User: The target is bacterial acylphosphatase: MNARSIIVTGRVQGVGFRWFVLRRAKSLGLTGWVRNLPDGSVEVWAEGKEDILESLESLLKDGPSGSMVREVQSRKTQGTGRYHDFDITY

The starting binder is: MELTKEEVFAIFDFLFNEGMNNPNDKELIRVIIKILEEIYEREIKKGTLGFTKDEIKEFFKQYDRLKKLVQ

This is the structural model for those sequences.
Amino acid sequence: MNARSIIVTGRVQGVGFRWFVLRRAKSLGLTGWVRNLPDGSVEVWAEGKEDILESLESLLKDGPSGSMVREVQSRKTQGTGRYHDFDITY
Amino acid sequence: MELTKEEVFAIFDFLFNEGMNNPNDKELIRVIIKILEEIYEREIKKGTLGFTKDEIKEFFKQYDRLKKLVQ
Repeated sequence: MNARSIIVTGRVQGVGFRWFVLRRAKSLGLTGWVRNLPDGSVEVWAEGKEDILESLESLLKDGPSGSMVREVQSRKTQGTGRYHDFDITY
Repeated sequence: MELTKEEVFAIFDFLFNEGMNNPNDKELIRVIIKILEEIYEREIKKGTLGFTKDEIKEFFKQYDRLKKLVQ
């Protein structure tokens, strides 16, 4: 099982970004979570098939209307299999 | 004026974020809660924007977190 640990920087908090990620990840069948970090970035942990993870990462580069994505930093890693849904966390 | 589903998500995200980042500002949080309740009634409860059950559950999860800050 593949995973991605993703940090999204820019104007990405308070603009609907976590809800955007939630909706897209659920639609793609990915599991994991998304949260705001204290430094203003958004952190995503997603588990699933590599090509589907790549699709999610591509969508994050655009973001929702009203966001301004400066950078998407992604690390490929091994999935845990511990997540059975995709949630907004804190 | 008509809001899109994405615009409603942005407003919720902004208000939830503002409330959780200012946990000691009870007056601000109470105003945020009133605004969230009005938007829920106008945009979500009527079902016209097609919010899913999971999205509604997420709204109430975050709403309940704010409510606890002003108990």

Model: Every structure and binding outcome here is predicted from a modelled interface, not measured.

User: The first design is Q62K, in helix 3, where Gln62 hydrogen-bonds to and rests against the target's Tyr90. Is it a predicted improvement over the starting binder?

Model: No, it's a large step backward. The variant has no reliable modelled placement, but lysine probably cannot replace the neutral amide beside that tyrosine. The starting binder remains the parent sequence.

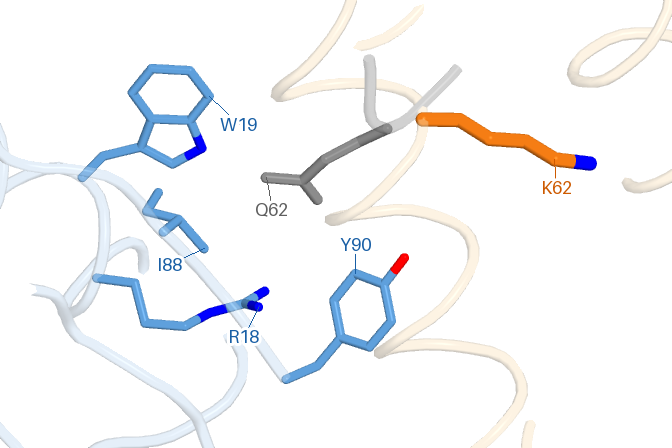
Q62K, with the old side chain gray, the new one orange, and target Arg18, Trp19, Ile88 and Tyr90 blue. Throughout, dashed lines are the polar contacts of just the one model drawn; a bond that most other predictions lack is treated as absent in the text.

User: Lys5, in helix 1, has no stable target contact. If K5L were the only difference, would predicted binding remain the same?

Model: No, it would increase greatly. Leu5 only grazes target Arg23, so the benefit may come from removing a positive charge near that arginine. Other contacts shift, with binder Met20 replacing Arg65 against target Tyr90. K5L is carried forward.

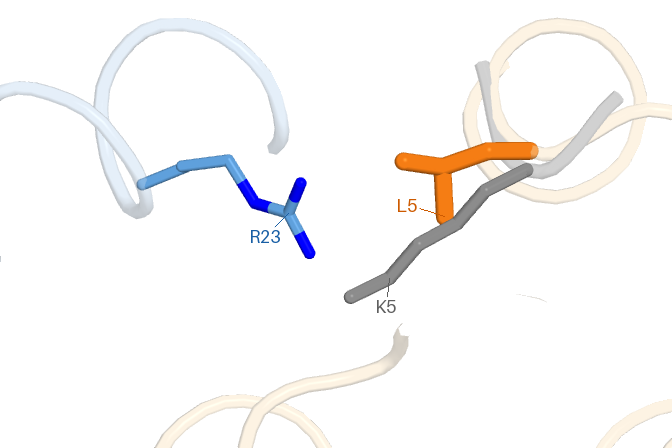
K5L beside target Arg23.

User: In this new parent sequence, Gln62 still contacts target Tyr90. Evaluate Q62K here: better binder, worse binder, or equivalent?

Model: A far worse binder in the prediction, again without a dependable placement. Leu5 apparently cannot compensate for losing the glutamine.

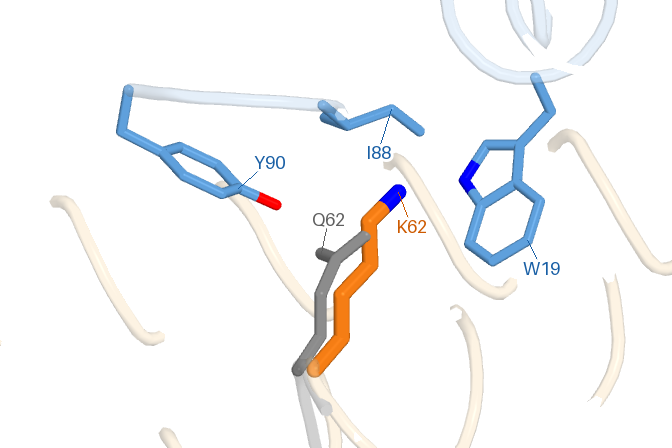
Q62K laid onto the earlier pose, with target Trp19, Ile88 and Tyr90.

User: The binder's loop residue Phe51 brushes target Trp19 and Arg23. True or false: F51D would cost some binding.

Model: True, predicted binding falls. Asp51 makes a backbone hydrogen bond with target Arg23, but binder Phe12 leaves target Trp19, and binder Asp54 loses its salt bridge to target Lys26. The ring may help position the surrounding interface.

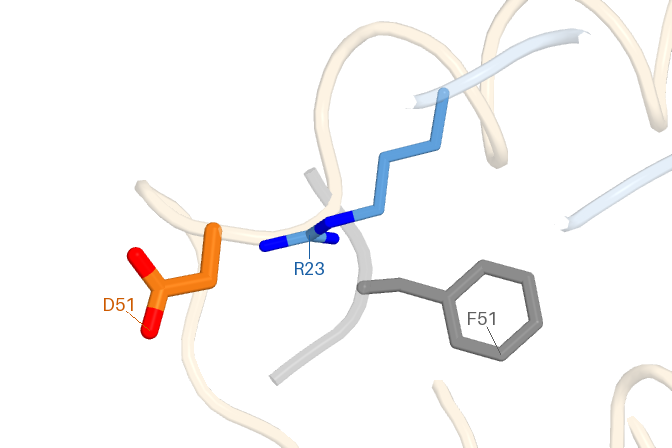
F51D near target Arg23, with the old binder laid onto the new pose.

User: Binder Glu6 hydrogen-bonds to target Ser65, and binder Gly50's backbone to target Arg23. True or false: E6A with G50W changes binding very little.

Model: True, as modelled. Ala6 only skims the serine, while Trp50 keeps the backbone bond, which needs no particular side chain. Glu6's hydrogen bonds seem dispensable, although the substitutions could offset each other. Neither is kept.

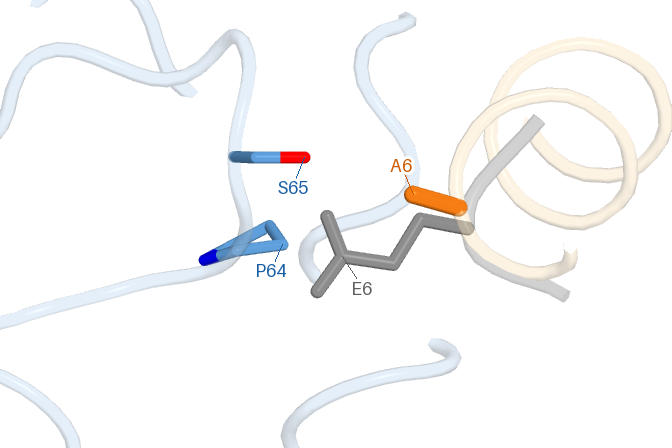
E6A beside target Pro64 and Ser65.

User: Binder Met20 lies against target Tyr90, and binder Glu55 forms a salt bridge with target Arg23. Does the design with M20I and E55W bind more tightly than the parent sequence?

Model: No; predicted binding is much weaker. Both new residues touch the same partners, but that salt bridge disappears, as do the links from binder Gly50 and Asp54 to target Arg23 and Lys26, a hydrogen bond and a salt bridge respectively. Lost charge pairing is a plausible cause, though neither substitution is isolated.

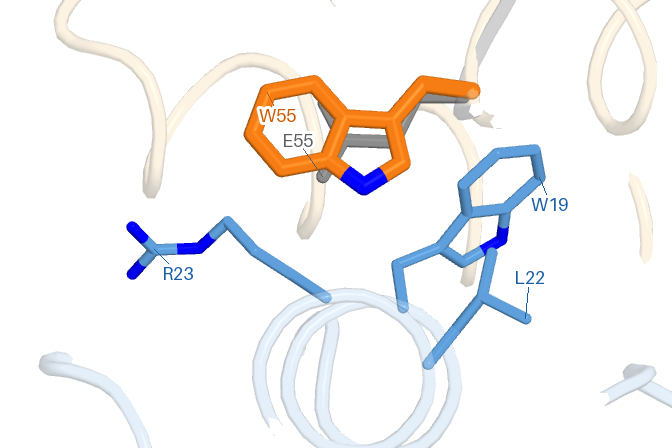
E55W with target Trp19, Leu22 and Arg23.

User: Ala10, in helix 1, sits against target Val15. Is A10S an improvement?

Model: No, it's a large predicted setback. Ser10 still touches the valine, so the contacts don't explain it. A hydroxyl may be costly to bury there, and serine favors helices less than alanine does.

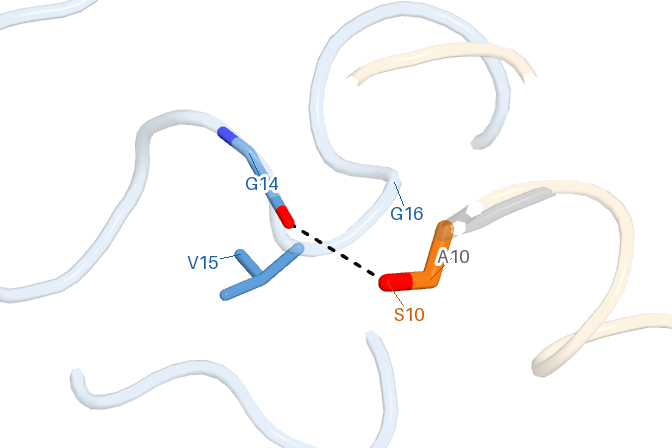
A10S beside target Gly14, Val15 and Gly16.

User: Binder Asn17 hydrogen-bonds to target Asn36. With N17Q as the only difference, would binding stay the same?

Model: No, it is predicted to increase. Gln17 keeps that bond, adds one to target Arg18, and nestles against target Asn36 and Tyr90. The extra methylene probably gives the amide the reach it needs. N17Q joins the parent sequence.

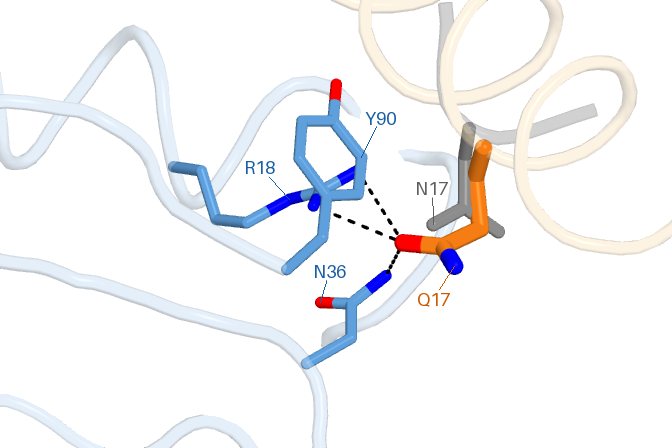
N17Q among target Arg18, Asn36 and Tyr90.

User: Lys57, in helix 3, has glancing contact with target Asp85. Is K57R better, worse, or equivalent?

Model: Equivalent, by prediction. Arg57 keeps the positive charge and lies near the target's similarly charged Lys26, gaining no evident partner. The parent sequence stays unchanged.

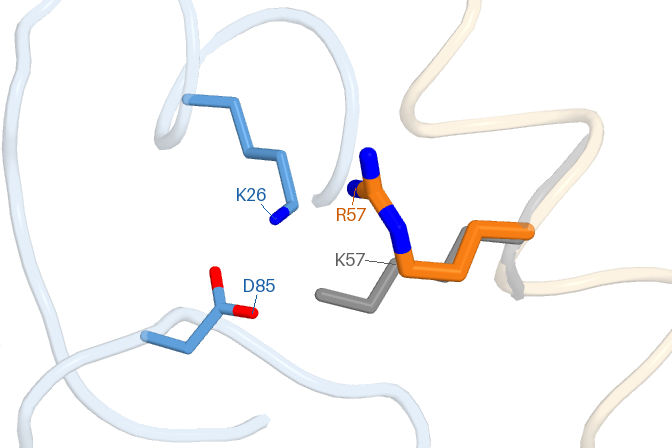
K57R with target Lys26 and Asp85.

User: Binder Phe9 leans on target Trp19. True or false: F9R would sacrifice some binding.

Model: True, modelled binding drops. Arg9 lies against target Arg23 instead, and that residue loses its hydrogen bond to binder Gly50. Trading hydrophobic contact for like-charge repulsion probably accounts for the decline.

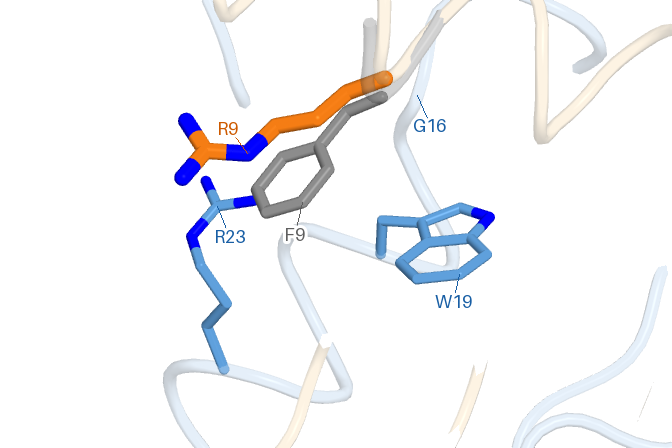
F9R with target Gly16, Trp19 and Arg23.

User: Binder Asp13 hydrogen-bonds to the target backbone from Gly14 through Phe17 and forms a salt bridge with target Arg18. True or false: D13I makes little difference.

Model: False; predicted binding deteriorates sharply, and no trustworthy pose emerges. Backbone NH groups beside an arginine make a natural cradle for a carboxylate, and isoleucine would presumably leave them unsatisfied.

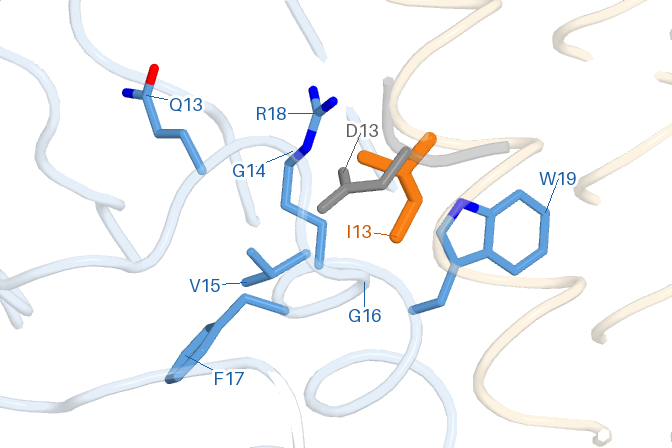
D13I laid onto the earlier pose, with target Gln13 through Trp19.

User: Binder Gln17 reaches target Arg18, Asn36 and Tyr90. Does the Q17D design bind more tightly?

Model: No; binding is expected to weaken. Asp17 gains a salt bridge to the arginine and still bonds to the asparagine, but both it and binder Met20 lose contact with the tyrosine. Reach seems to matter more than charge here.

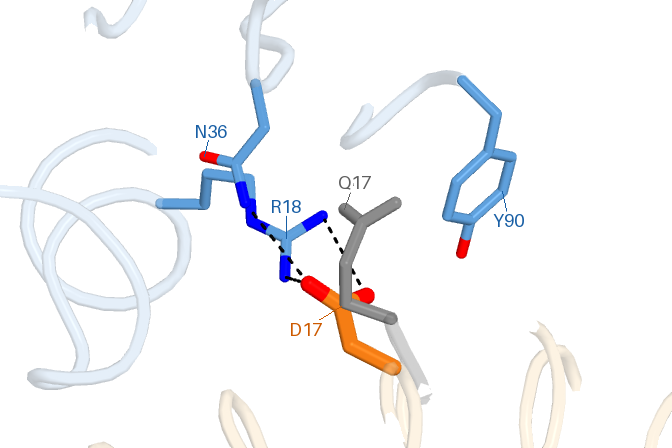
Q17D among target Arg18, Asn36 and Tyr90.

User: Binder Phe12 contacts target Trp19, while binder Lys57 grazes target Asp85. Is F12L with K57R an improvement over the parent sequence?

Model: Yes, a predicted improvement. Leu12 stays against the tryptophan, Arg57 sits near target Lys26, and binder Gln62 gains a hydrogen bond to the backbone of target Ile88. Since K57R alone changes little, F12L probably supplies the gain, perhaps by letting the helices settle more snugly. Both are carried forward.

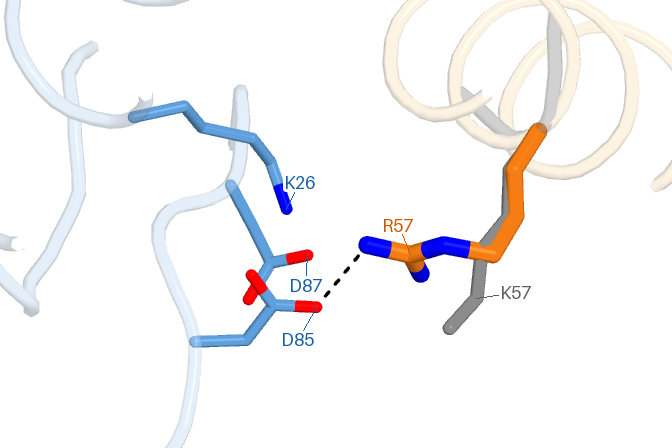
K57R with target Lys26, Asp85 and Asp87.

User: Binder Ala10 still meets target Val15. If A10L were the only change, would binding hold steady?

Model: No, predicted binding would decrease. Leu10 keeps that contact, but binder Asp13 no longer rests against target Gly14. The added bulk may nudge the aspartate within its cradle.

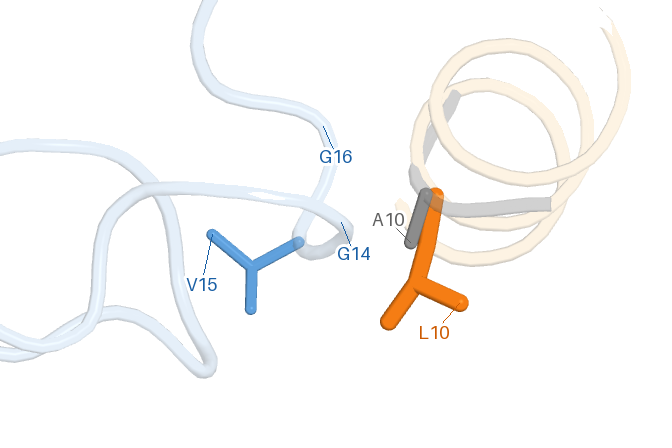
A10L beside target Gly14, Val15 and Gly16.

User: Binder Asp13 now hydrogen-bonds to the target backbone from Val15 through Phe17 and pairs with target Arg18. Evaluate D13L: better, worse, or equivalent?

Model: Far worse in the prediction, with no convincing bound arrangement. Leucine resembles aspartate in shape, which suggests that charge and hydrogen bonding are what this site requires.

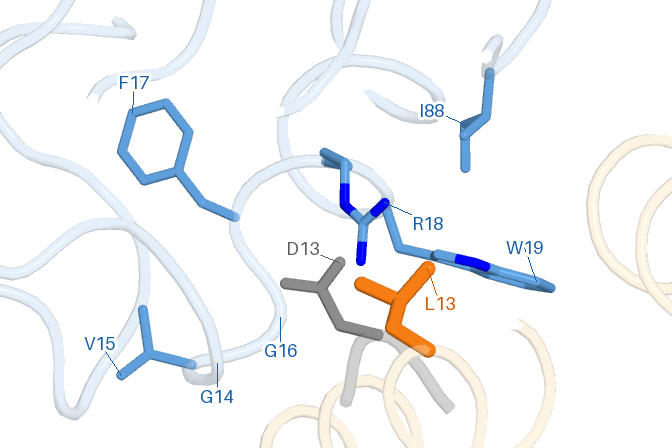
D13L with target Gly14 through Trp19 and Ile88.

User: Binder Phe9 touches target Trp19, and binder Arg57 lies near target Lys26. True or false: F9L with R57K would cost some binding.

Model: False; predicted binding is retained. Leu9 still covers the tryptophan, and Lys57 has no lasting contact. Position 9 seems to need a hydrophobic side chain, though not necessarily a ring. Neither substitution is adopted.

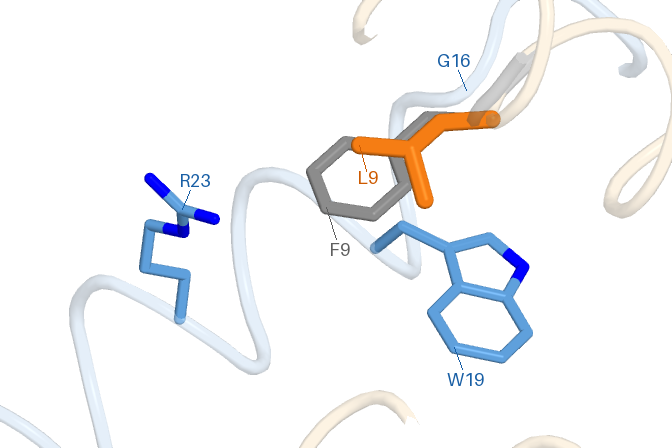
F9L with target Gly16, Trp19 and Arg23.

User: Binder Leu5 brushes target Arg23. Binder Glu58 lies against target Trp19, Leu22 and Ile88, bonding to the isoleucine's backbone near the target's negative Asp87. True or false: L5Y with E58M changes binding very little.

Model: False; computed binding deteriorates. Tyr5 rests on the arginine, and Met58 keeps the nonpolar contacts but loses the hydrogen bond. Binder Arg65 also leaves target Tyr90. The lost bond may outweigh any relief of repulsion, though either substitution could be responsible.

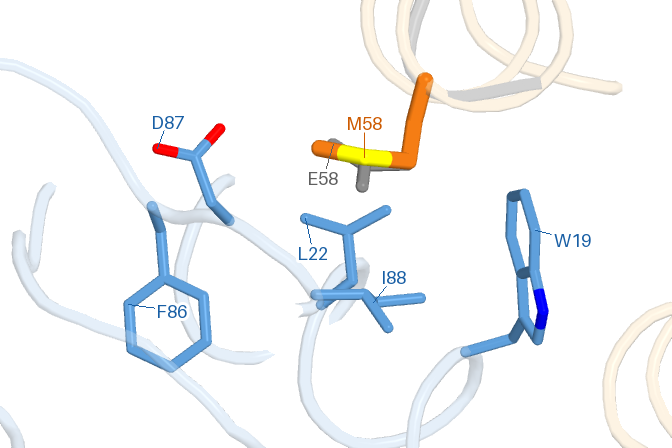
E58M with target Trp19, Leu22, Asp87 and Ile88.

User: Binder Phe9 meets target Trp19, and binder Asp13 grips the target loop leading into Arg18. Does the design with F9M and D13E bind more tightly?

Model: No; predicted binding is far weaker. Met9 keeps the tryptophan contact, and Glu13 still makes backbone bonds and the salt bridge, so the contacts explain little. Binder Gln17 does stop resting against target Asn36. The longer acid may displace helix 1, but F9M cannot be excluded.

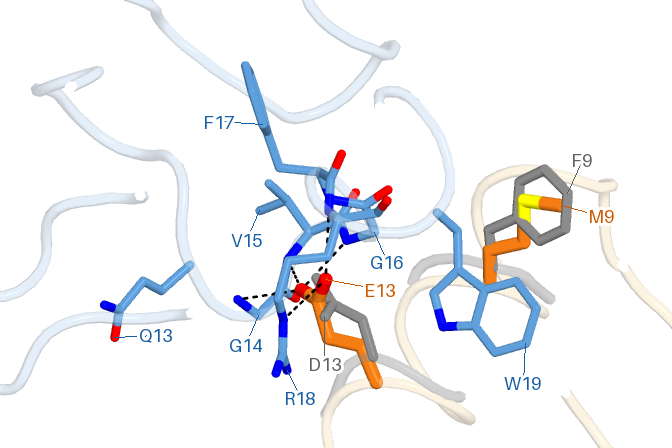
D13E and F9M with target Gln13 through Trp19.

User: Binder Gln62 hydrogen-bonds to target Tyr90 and the backbone of target Ile88. Is Q62W an improvement?

Model: No, it's a predicted step backward. Trp62 keeps the backbone bond and touches the tyrosine without hydrogen-bonding to it, while binder Asp13, Gln17 and Arg65 lose some packing. A compact amide probably suits this space better than a bulky ring.

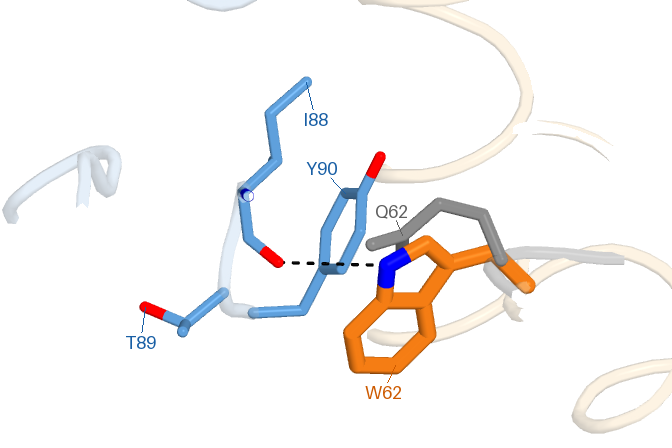
Q62W beside target Ile88, Thr89 and Tyr90.

User: Which design is best overall, and what does this target want?

Model: The best carries K5L, F12L, N17Q and K57R, and is predicted to bind far better than the start: MELTLEEVFAILDFLFQEGMNNPNDKELIRVIIKILEEIYEREIKKGTLGFTKDEIREFFKQYDRLKKLVQ

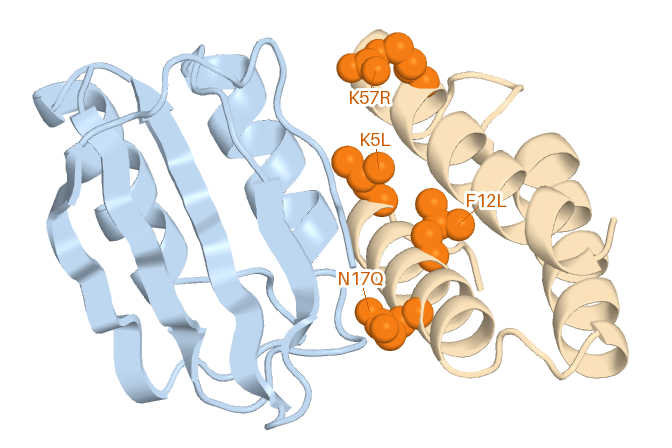
The final complex, with the target pale blue, the binder pale orange, and side chains that differ from the start as orange spheres.

On the binder's helix 1, the predictions favor Asp13 as the anchor against the target's loop backbone and Arg18, with a small, nonpolar Ala10 nearby. They favor hydrophobic residues against target Trp19, phenylalanine or leucine at position 9 and probably leucine at 12. Leucine is preferred to lysine at 5, and glutamine at 17 reaches target Arg18, Asn36 and Tyr90.

Further along the binder, they favor keeping Phe51 and the Gln62 amide that bonds to target Ile88 and Tyr90. Less certainly, they favor binder Glu55 opposite target Arg23 and binder Glu58 beside target Ile88, while position 57 accepts lysine or arginine. They argue against replacing Asp13, making position 10 polar or bulky, shortening 17, putting lysine or tryptophan at 62, or placing positive charge near target Arg23.